A nanobody and its variants against a PIN domain protein

The starting design is a nanobody (VHH) modelled against a PIN domain protein from Bacteroidota, where it lies across a helix and a neighbouring stretch of strand and loop.

Target: MDKSYLLDTYALLCFLNGDEHLSSKARKAIADPQNRCFNSIASLWEIAVKIKIGKLGLQFDLQELSTHLAKNNIELLPIAFEHILETMDLEDQHRDPFDWIIIAQAKYEKLVIISKDGNFHKYQSIKLLW

Starting design: QLQLVESGGGLVQAGGSLRLSCTASGRVNGMGWFRQGPGKEREFVASIGWNGDHIYYADSVKGRFTISRDNAKNTLYLQMNSLKSEDTAVYYCAKLGLNFALNSIGDELDASVWGKGTRVTVSS

Predicted complex (target, then binder):
Amino acid sequence: MDKSYLLDTYALLCFLNGDEHLSSKARKAIADPQNRCFNSIASLWEIAVKIKIGKLGLQFDLQELSTHLAKNNIELLPIAFEHILETMDLEDQHRDPFDWIIIAQAKYEKLVIISKDGNFHKYQSIKLLW
Amino acid sequence: QLQLVESGGGLVQAGGSLRLSCTASGRVNGMGWFRQGPGKEREFVASIGWNGDHIYYADSVKGRFTISRDNAKNTLYLQMNSLKSEDTAVYYCAKLGLNFALNSIGDELDASVWGKGTRVTVSS
């Protein structure tokens, strides 16, 4: 059974810190080679912003992140213009532009979001896993 | 089981210096210092990678505190200079993951193993 997943920023950070930070379901979904897993370029931007403003530290160089993702069969998902347009149609549930892009990409690309974030449950048009 | 033991805390006058040590019972890759002042949440102070790289400081301590480590002794240090009353806190040593929150604690991504703390009191 193959499925396509999109990790939100928190799920990606959990994955980088080790499997014990992920739920059993999220860990299994990411580890299954039959599944395609994506991480949005928006999450990398959010990470870079958090580092720049002094909220997040890394024990590796951020440019090494693509190597870590590739080793674990996680593809980087760029933002297309269609993804941006999709944000305009989202339910007005919370105000986080990084989350809006991730939700819009998942909706447009028909991906299941791997996320613990309670705000994502407020959106009826997406599927969640955690 | 990994254990972290802090030492070097004490009473010091404002403008003074202290050096904290943290001895780990085994190898620890990323390490950091955190502190909790009276009535406050625990906050990030400084971190350092295994090779002495990827060094971070909280804005409130930049230029005054220096983090370092001696991997042969499994020991982490915090040299604290130009101490201020607001530096009064219990200081904790911690093992860090590949990513961690700065300037606040409350995220599952912070530290996985903590020491029991050493108290620093800065008097005026």

Numbering runs sequentially along each chain, with no antibody scheme. The binder's Leu98, Phe100 and Leu102 pair backbone to backbone with the target's Gln59, Gly57 and Lys55, while binder His54 and Tyr56 hold the same stretch. Binder Asn99, Glu108 and Leu109 meet the helix carrying target Tyr10, Leu13, Cys14 and Asn17. Every structure, gain and loss described here is computed rather than measured. Each design is compared with its parent, the best design so far.

Is H54N/E108A predicted to improve complementarity with the target?

Result: No, predicted binding is far worse. In the parent, His54 rests on target Gln59 and Phe60 and hydrogen-bonds to Asp61, while binder Glu108 bonds to target Tyr10 and forms a salt bridge with Lys116. The variant cannot be placed reliably. Losing the ring, the charge or both may be responsible.

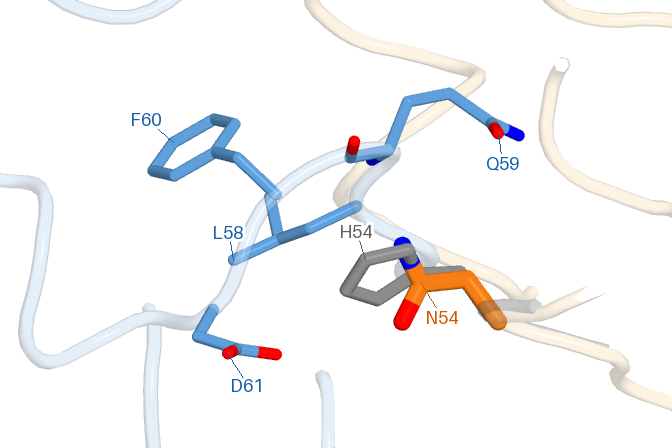
H54N laid onto the parent's pose near target Gln59, Phe60 and Asp61, with the old side chain gray, the new one orange and target residues blue. Only one of the repeated predictions is pictured each time, with dashes for its possible hydrogen bonds; the text goes by what most predictions agree on, which may be fewer bonds.

Does L98I/F100Y disrupt the modelled association with the target?

Result: Yes, predicted association is weaker, and the binding geometry is uncertain. The parent's Leu98 lies against target Phe60, and its Phe100 against target Gly57 and Gln59. Isoleucine branches closer to the backbone and tyrosine adds a hydroxyl, and either could disturb the close pairing of the chains.

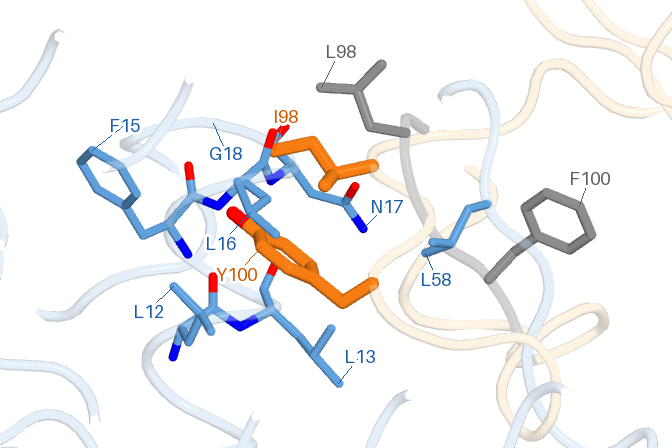
L98I/F100Y laid onto the parent's pose near target Leu13, Leu16, Asn17 and Leu58.

Is H54V/A101W predicted to be an improvement on the parent?

Result: No, it is a large step backward. Valine cannot keep the hydrogen bond from binder His54 to target Asp61, and tryptophan adds considerable bulk where binder Ala101 only grazes target Lys55. Either could be costly, but no dependable complex emerges to show how.

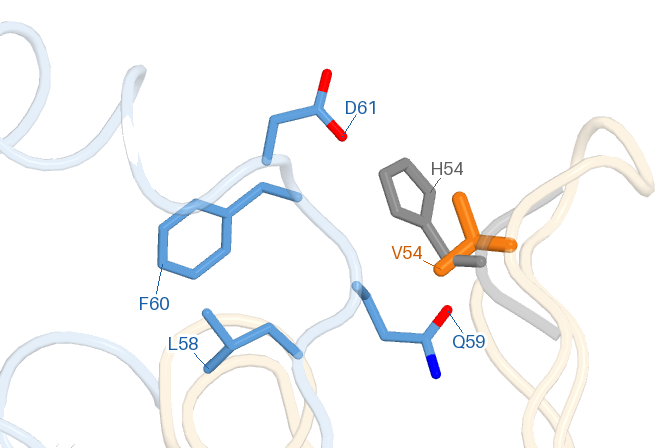
H54V laid onto the parent's pose near target Gln59, Phe60 and Asp61.

How does L98I/N99D stack up against the parent on predicted binding?

Result: Far behind it, with no reliable placement. The parent's Asn99 hydrogen-bonds to target Asn17 and the backbone of Leu13. Aspartate has a similar shape but trades a hydrogen-bond donor for a negative charge, which may suit this site poorly. The accompanying L98I may also contribute.

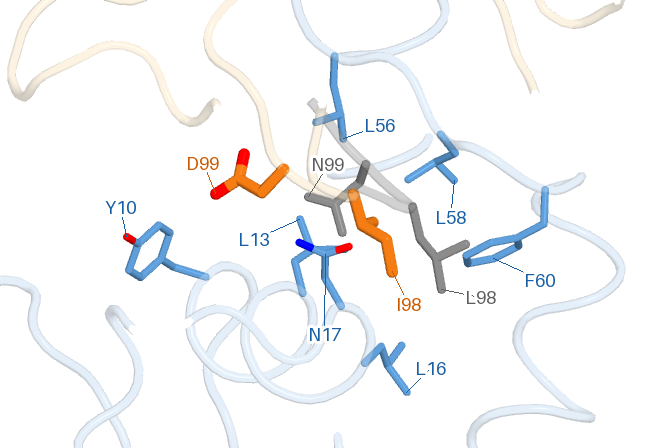
L98I/N99D with target Leu13, Leu16, Asn17 and Phe60.

Is L98N/F100M a good idea or a bad idea for binding?

Result: A bad idea, as modelled, since binding drops sharply. A polar amide replaces the leucine lying against target Phe60, and a flexible chain replaces the ring over target Gly57 and Gln59. The new contacts are uncertain, but poorer packing at either site is plausible.

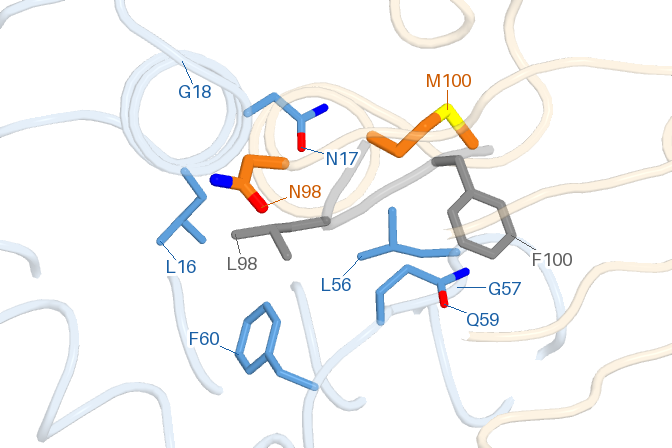
L98N/F100M laid onto the parent's pose near target Asn17, Gly57, Gln59 and Phe60.

How does L102I rate as a modification to the binder?

Result: Beneficial to predicted binding, most likely. Like leucine, isoleucine lies along target Gly54, Lys55, Leu56 and Gly57 and makes the backbone hydrogen bond with Lys55. These unchanged contacts do not explain the gain. The design carrying L102I becomes the parent.

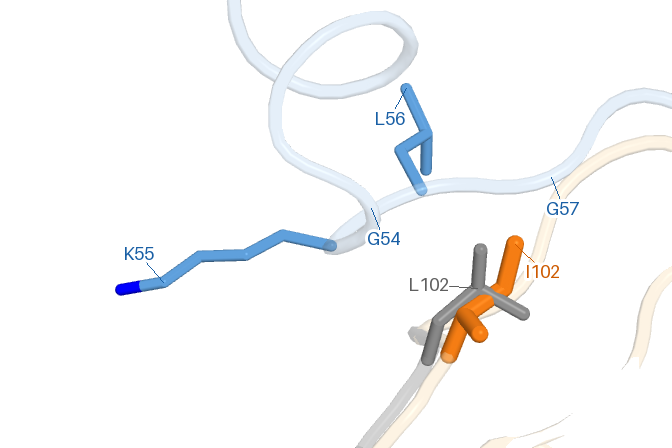
L102I with target Gly54, Lys55, Leu56 and Gly57.

Does F100S/I102V improve the modelled fit at the interface?

Result: No, predicted binding worsens greatly, and no trustworthy arrangement is found. Serine removes the ring that covers target Gly57 and Gln59, while valine shortens the side chain along target Gly54 to Gly57. The binder probably offers too little nonpolar surface to this stretch.

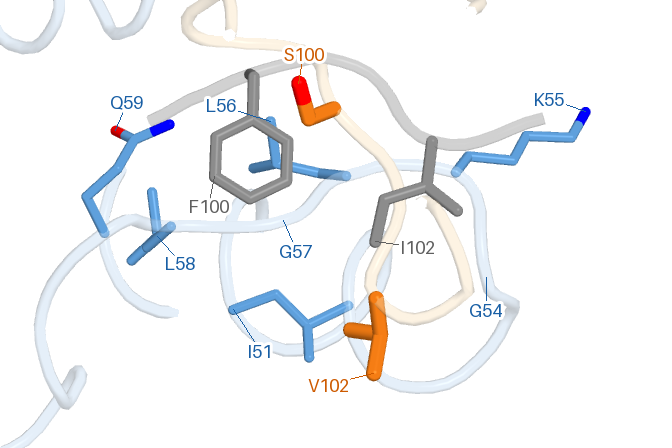
F100S/I102V with target Ile51 and Gly54 through Gln59.

Is G49N/F100V expected to disrupt association with the target?

Result: Yes, severely, leaving the predicted complex in doubt. The parent's Gly49 only brushes target Gln59, whereas its Phe100 sits against both Gly57 and Gln59 of the target. Exchanging that ring for a small, branched valine is the likelier cause, although this pair does not separate the two effects.

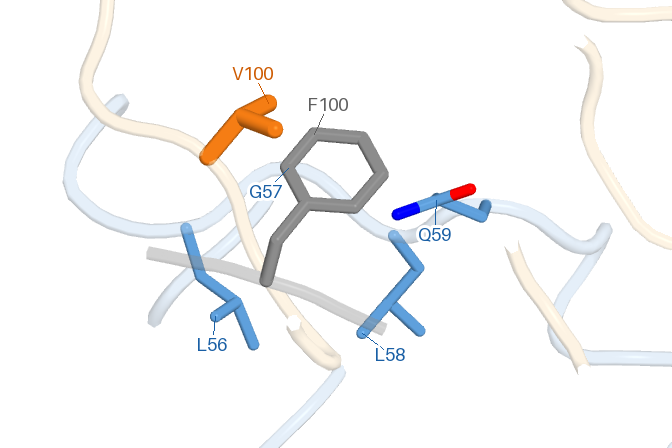
F100V with target Leu56, Gly57, Leu58 and Gln59.

Would Y56F be predicted to improve on the parent?

Result: No, it is a long step backward. Binder Tyr56 rests on target Gly57 and hydrogen-bonds to the backbone of Leu58. Phenylalanine lacks only the hydroxyl, yet the variant finds no convincing position, which suggests that this hydrogen bond is an important anchor.

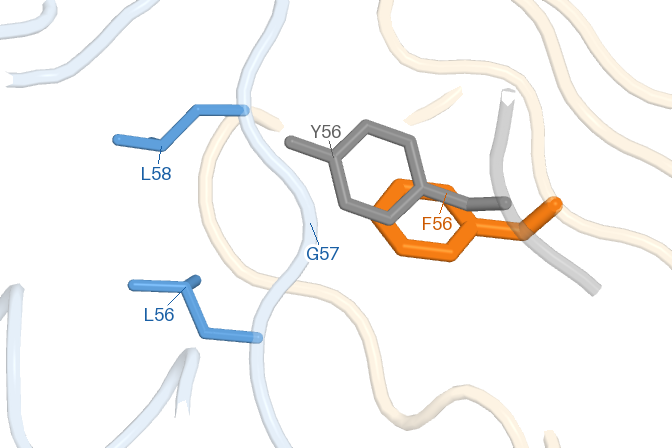
Y56F with target Leu56, Gly57 and Leu58.

How does L98R/N103S compare with the parent on modelled binding?

Result: It trails by a wide margin, with its contacts unresolved. Arginine brings a long, charged side chain to where leucine meets target Phe60. Serine may be too short to keep the hydrogen bond from binder Asn103 to the backbone of target Gly54. Either could account for the loss.

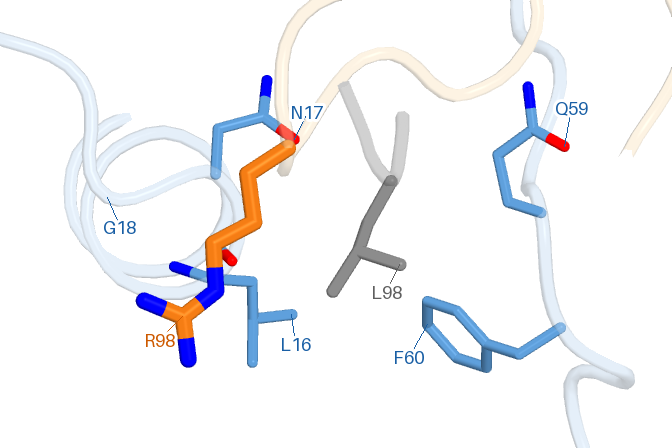
L98R laid onto the parent's pose near target Leu16, Asn17, Gln59 and Phe60.

F100M on its own: good idea or bad idea for binding?

Result: Bad, according to the prediction, as binding falls steeply and the pose becomes unreliable. Methionine is hydrophobic and fairly large, so those properties alone seem insufficient. The flat, rigid ring of binder Phe100 probably suits the exposed backbone around target Gly57 better.

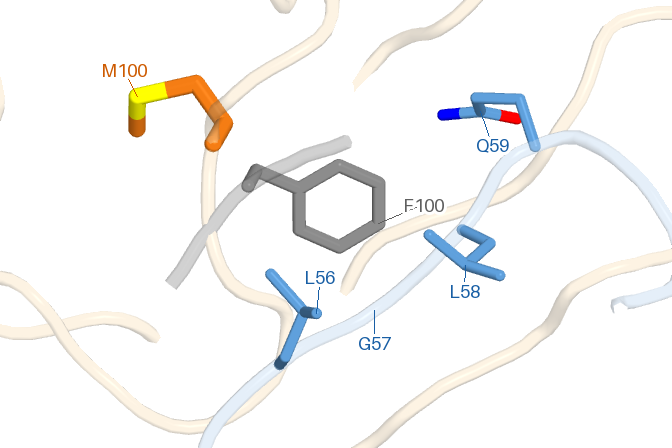
F100M laid onto the parent's pose near target Leu56 through Gln59.

How should G97N/L98F be rated for its effect on binding?

Result: Most likely very harmful to predicted binding. The parent's Gly97 lightly touches target Asn17 and Gln59, and the backbone of its Leu98 hydrogen-bonds to both. Enlarging these two residues may crowd those bonds, though the variant's structure is too uncertain to confirm it.

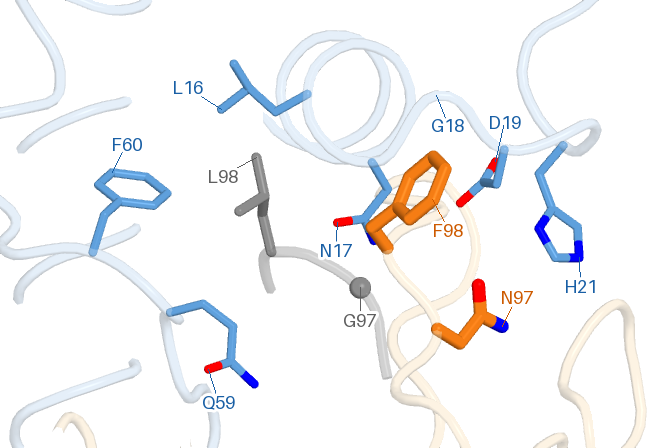
G97N/L98F laid onto the parent's pose near target Asn17, Asp19, Gln59 and Phe60.

Is G49N/N99F predicted to improve complementarity at the interface?

Result: Yes, predicted binding improves. Binder Phe99 gives up asparagine's side-chain hydrogen bonds but keeps the backbone bond to target Asn17, and it settles among target Leu13, Leu16, Leu56, Leu58 and Phe60. That hydrophobic pocket plausibly favors a ring over an amide. Binder Asn49 now lies against target Gln59 and hydrogen-bonds to its backbone, so either substitution may contribute. Elsewhere, binder Leu96 gains a backbone bond to target Gln59, binder Phe100 reaches target Leu58, and binder Glu108 leans on target Tyr10. Both substitutions join L102I in the new parent.

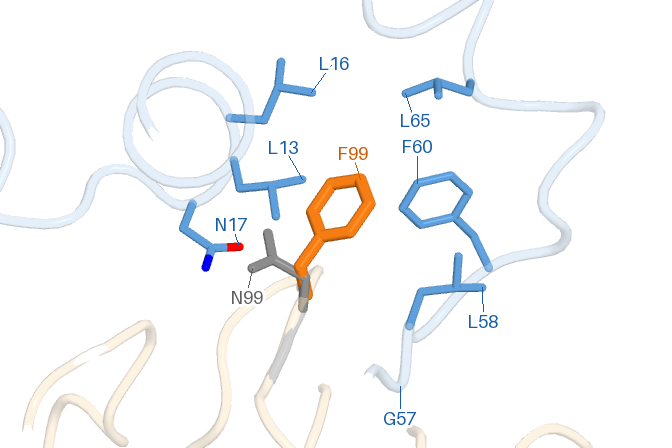
N99F with target Leu13, Leu16, Asn17, Leu58 and Phe60.

Does I102D/N103A disrupt the binder's predicted association?

Result: Yes, badly, and no dependable pose remains. Aspartate puts a charge where binder Ile102 lies along target Gly54 to Gly57, and alanine cannot make the side-chain hydrogen bond to the backbone of target Gly54. Both could loosen this end of the binder's loop.

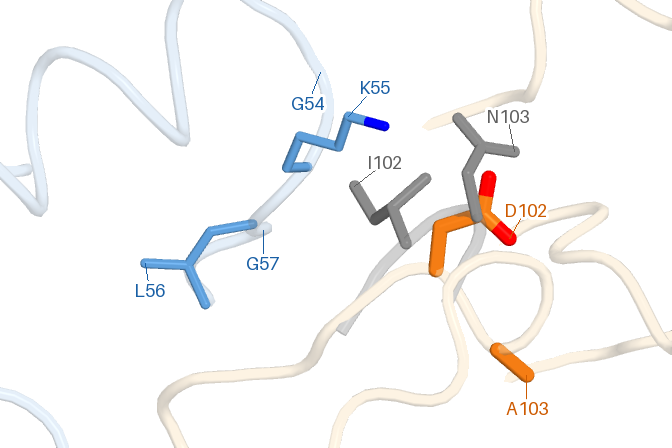
I102D/N103A with target Gly54, Lys55, Leu56 and Gly57.

Is F99Q/F100V expected to be an improvement on the parent?

Result: No, it is a major predicted setback. Polar glutamine replaces the ring in the target's leucine-rich pocket, and valine replaces the ring across target Gly57, Leu58 and Gln59. The new contacts cannot be assigned, but much of the central hydrophobic packing is probably lost.

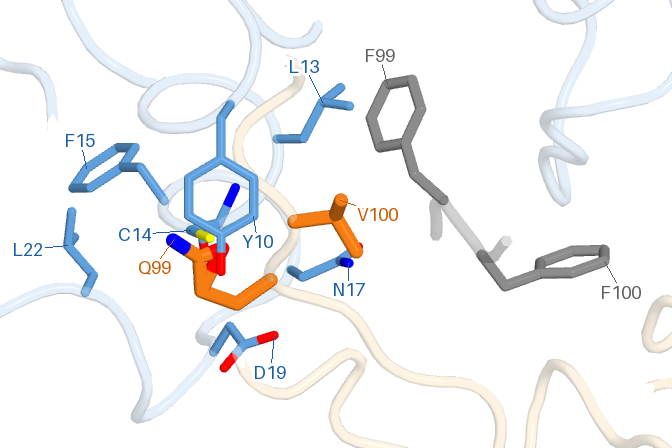
F99Q/F100V laid onto the parent's pose near target Tyr10, Leu13, Cys14 and Asn17.

Where does I102L/D110G stand against the parent on predicted binding?

Result: Ahead of it. Leucine returns to position 102 with the same contacts as isoleucine. Binder Asp110 has no steady contact, and its replacement only skims target Asn17 and Asp19. Binder Gly30 loses a backbone bond to target Gln59, and binder Glu108 no longer leans on target Tyr10, so the contacts do not explain the gain. Removing a negative charge near target Asp19 might help, but D110G is not tested alone. Both substitutions are carried forward.

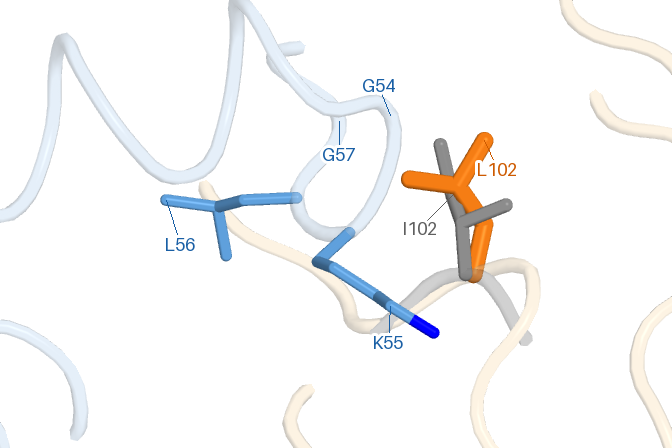
I102L with target Gly54, Lys55, Leu56 and Gly57.

Is F100L a good or a bad idea for binding?

Result: A bad one in the model, with a large drop in predicted binding. Binder Leu100 keeps the backbone hydrogen bond with target Gly57 but loses the ring's packing against Gly57, Leu58 and Gln59. Added contact between binder Phe99 and target Asn17 does not compensate. Backbone pairing therefore appears to need the support of the ring.

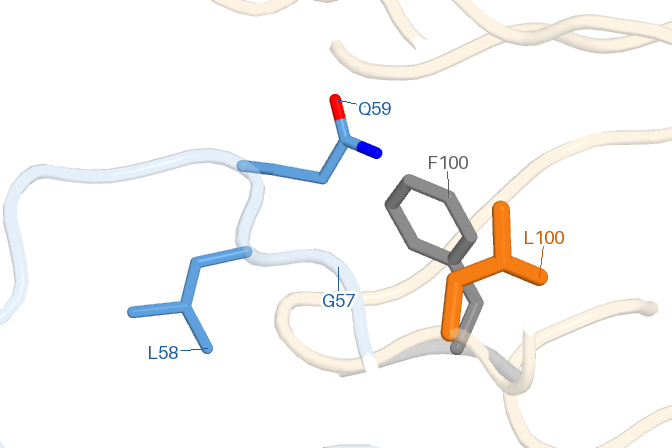
F100L with target Gly57, Leu58 and Gln59.

The best design overall is the one produced by I102L/D110G. It differs from the start by G49N/N99F/D110G, ranks far above it in predicted binding, and has a confidently modelled interface.

Final design: QLQLVESGGGLVQAGGSLRLSCTASGRVNGMGWFRQGPGKEREFVASINWNGDHIYYADSVKGRFTISRDNAKNTLYLQMNSLKSEDTAVYYCAKLGLFFALNSIGDELGASVWGKGTRVTVSS

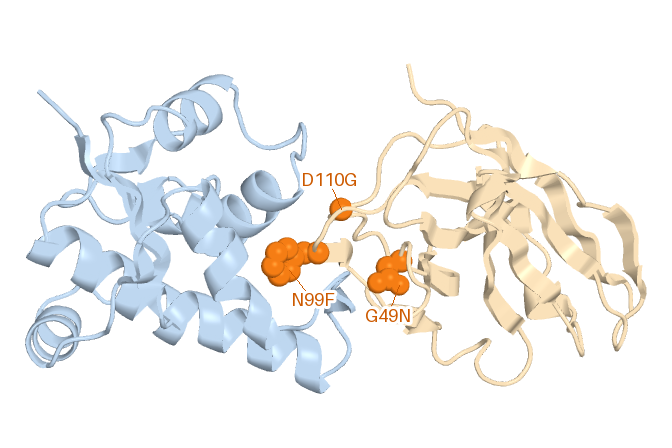
The whole final complex, with the target pale blue, the binder pale orange and the side chains that differ from the start as orange spheres.

Against this target, the predictions favor a binder loop whose positions 98, 100 and 102 pair with the backbone of target Gln59, Gly57 and Lys55, supported by well-shaped hydrophobic side chains. They favor leucine at 98 against target Leu16, Phe60 and His68, and phenylalanine at 99 in the leucine-rich pocket, although neither position is varied alone. Position 100 does best with phenylalanine, and every design replacing it falls behind. Position 102 accepts leucine or isoleucine, with isoleucine ahead in the only direct comparison.

Around that core, the favored design supplies polar anchors: binder Tyr56, Asn49 and Asn103 bond to the backbones of target Leu58, Gln59 and Gly54, respectively, and binder His54 bonds to target Asp61. It also has glycine at 110, for reasons that remain unclear. The predictions argue most directly against removing the hydroxyl of Tyr56 or the ring of Phe100. With less certainty, since the evidence comes from paired substitutions, they also argue against replacing His54 or Leu98 and against placing a charge at binder positions 98, 99 or 102.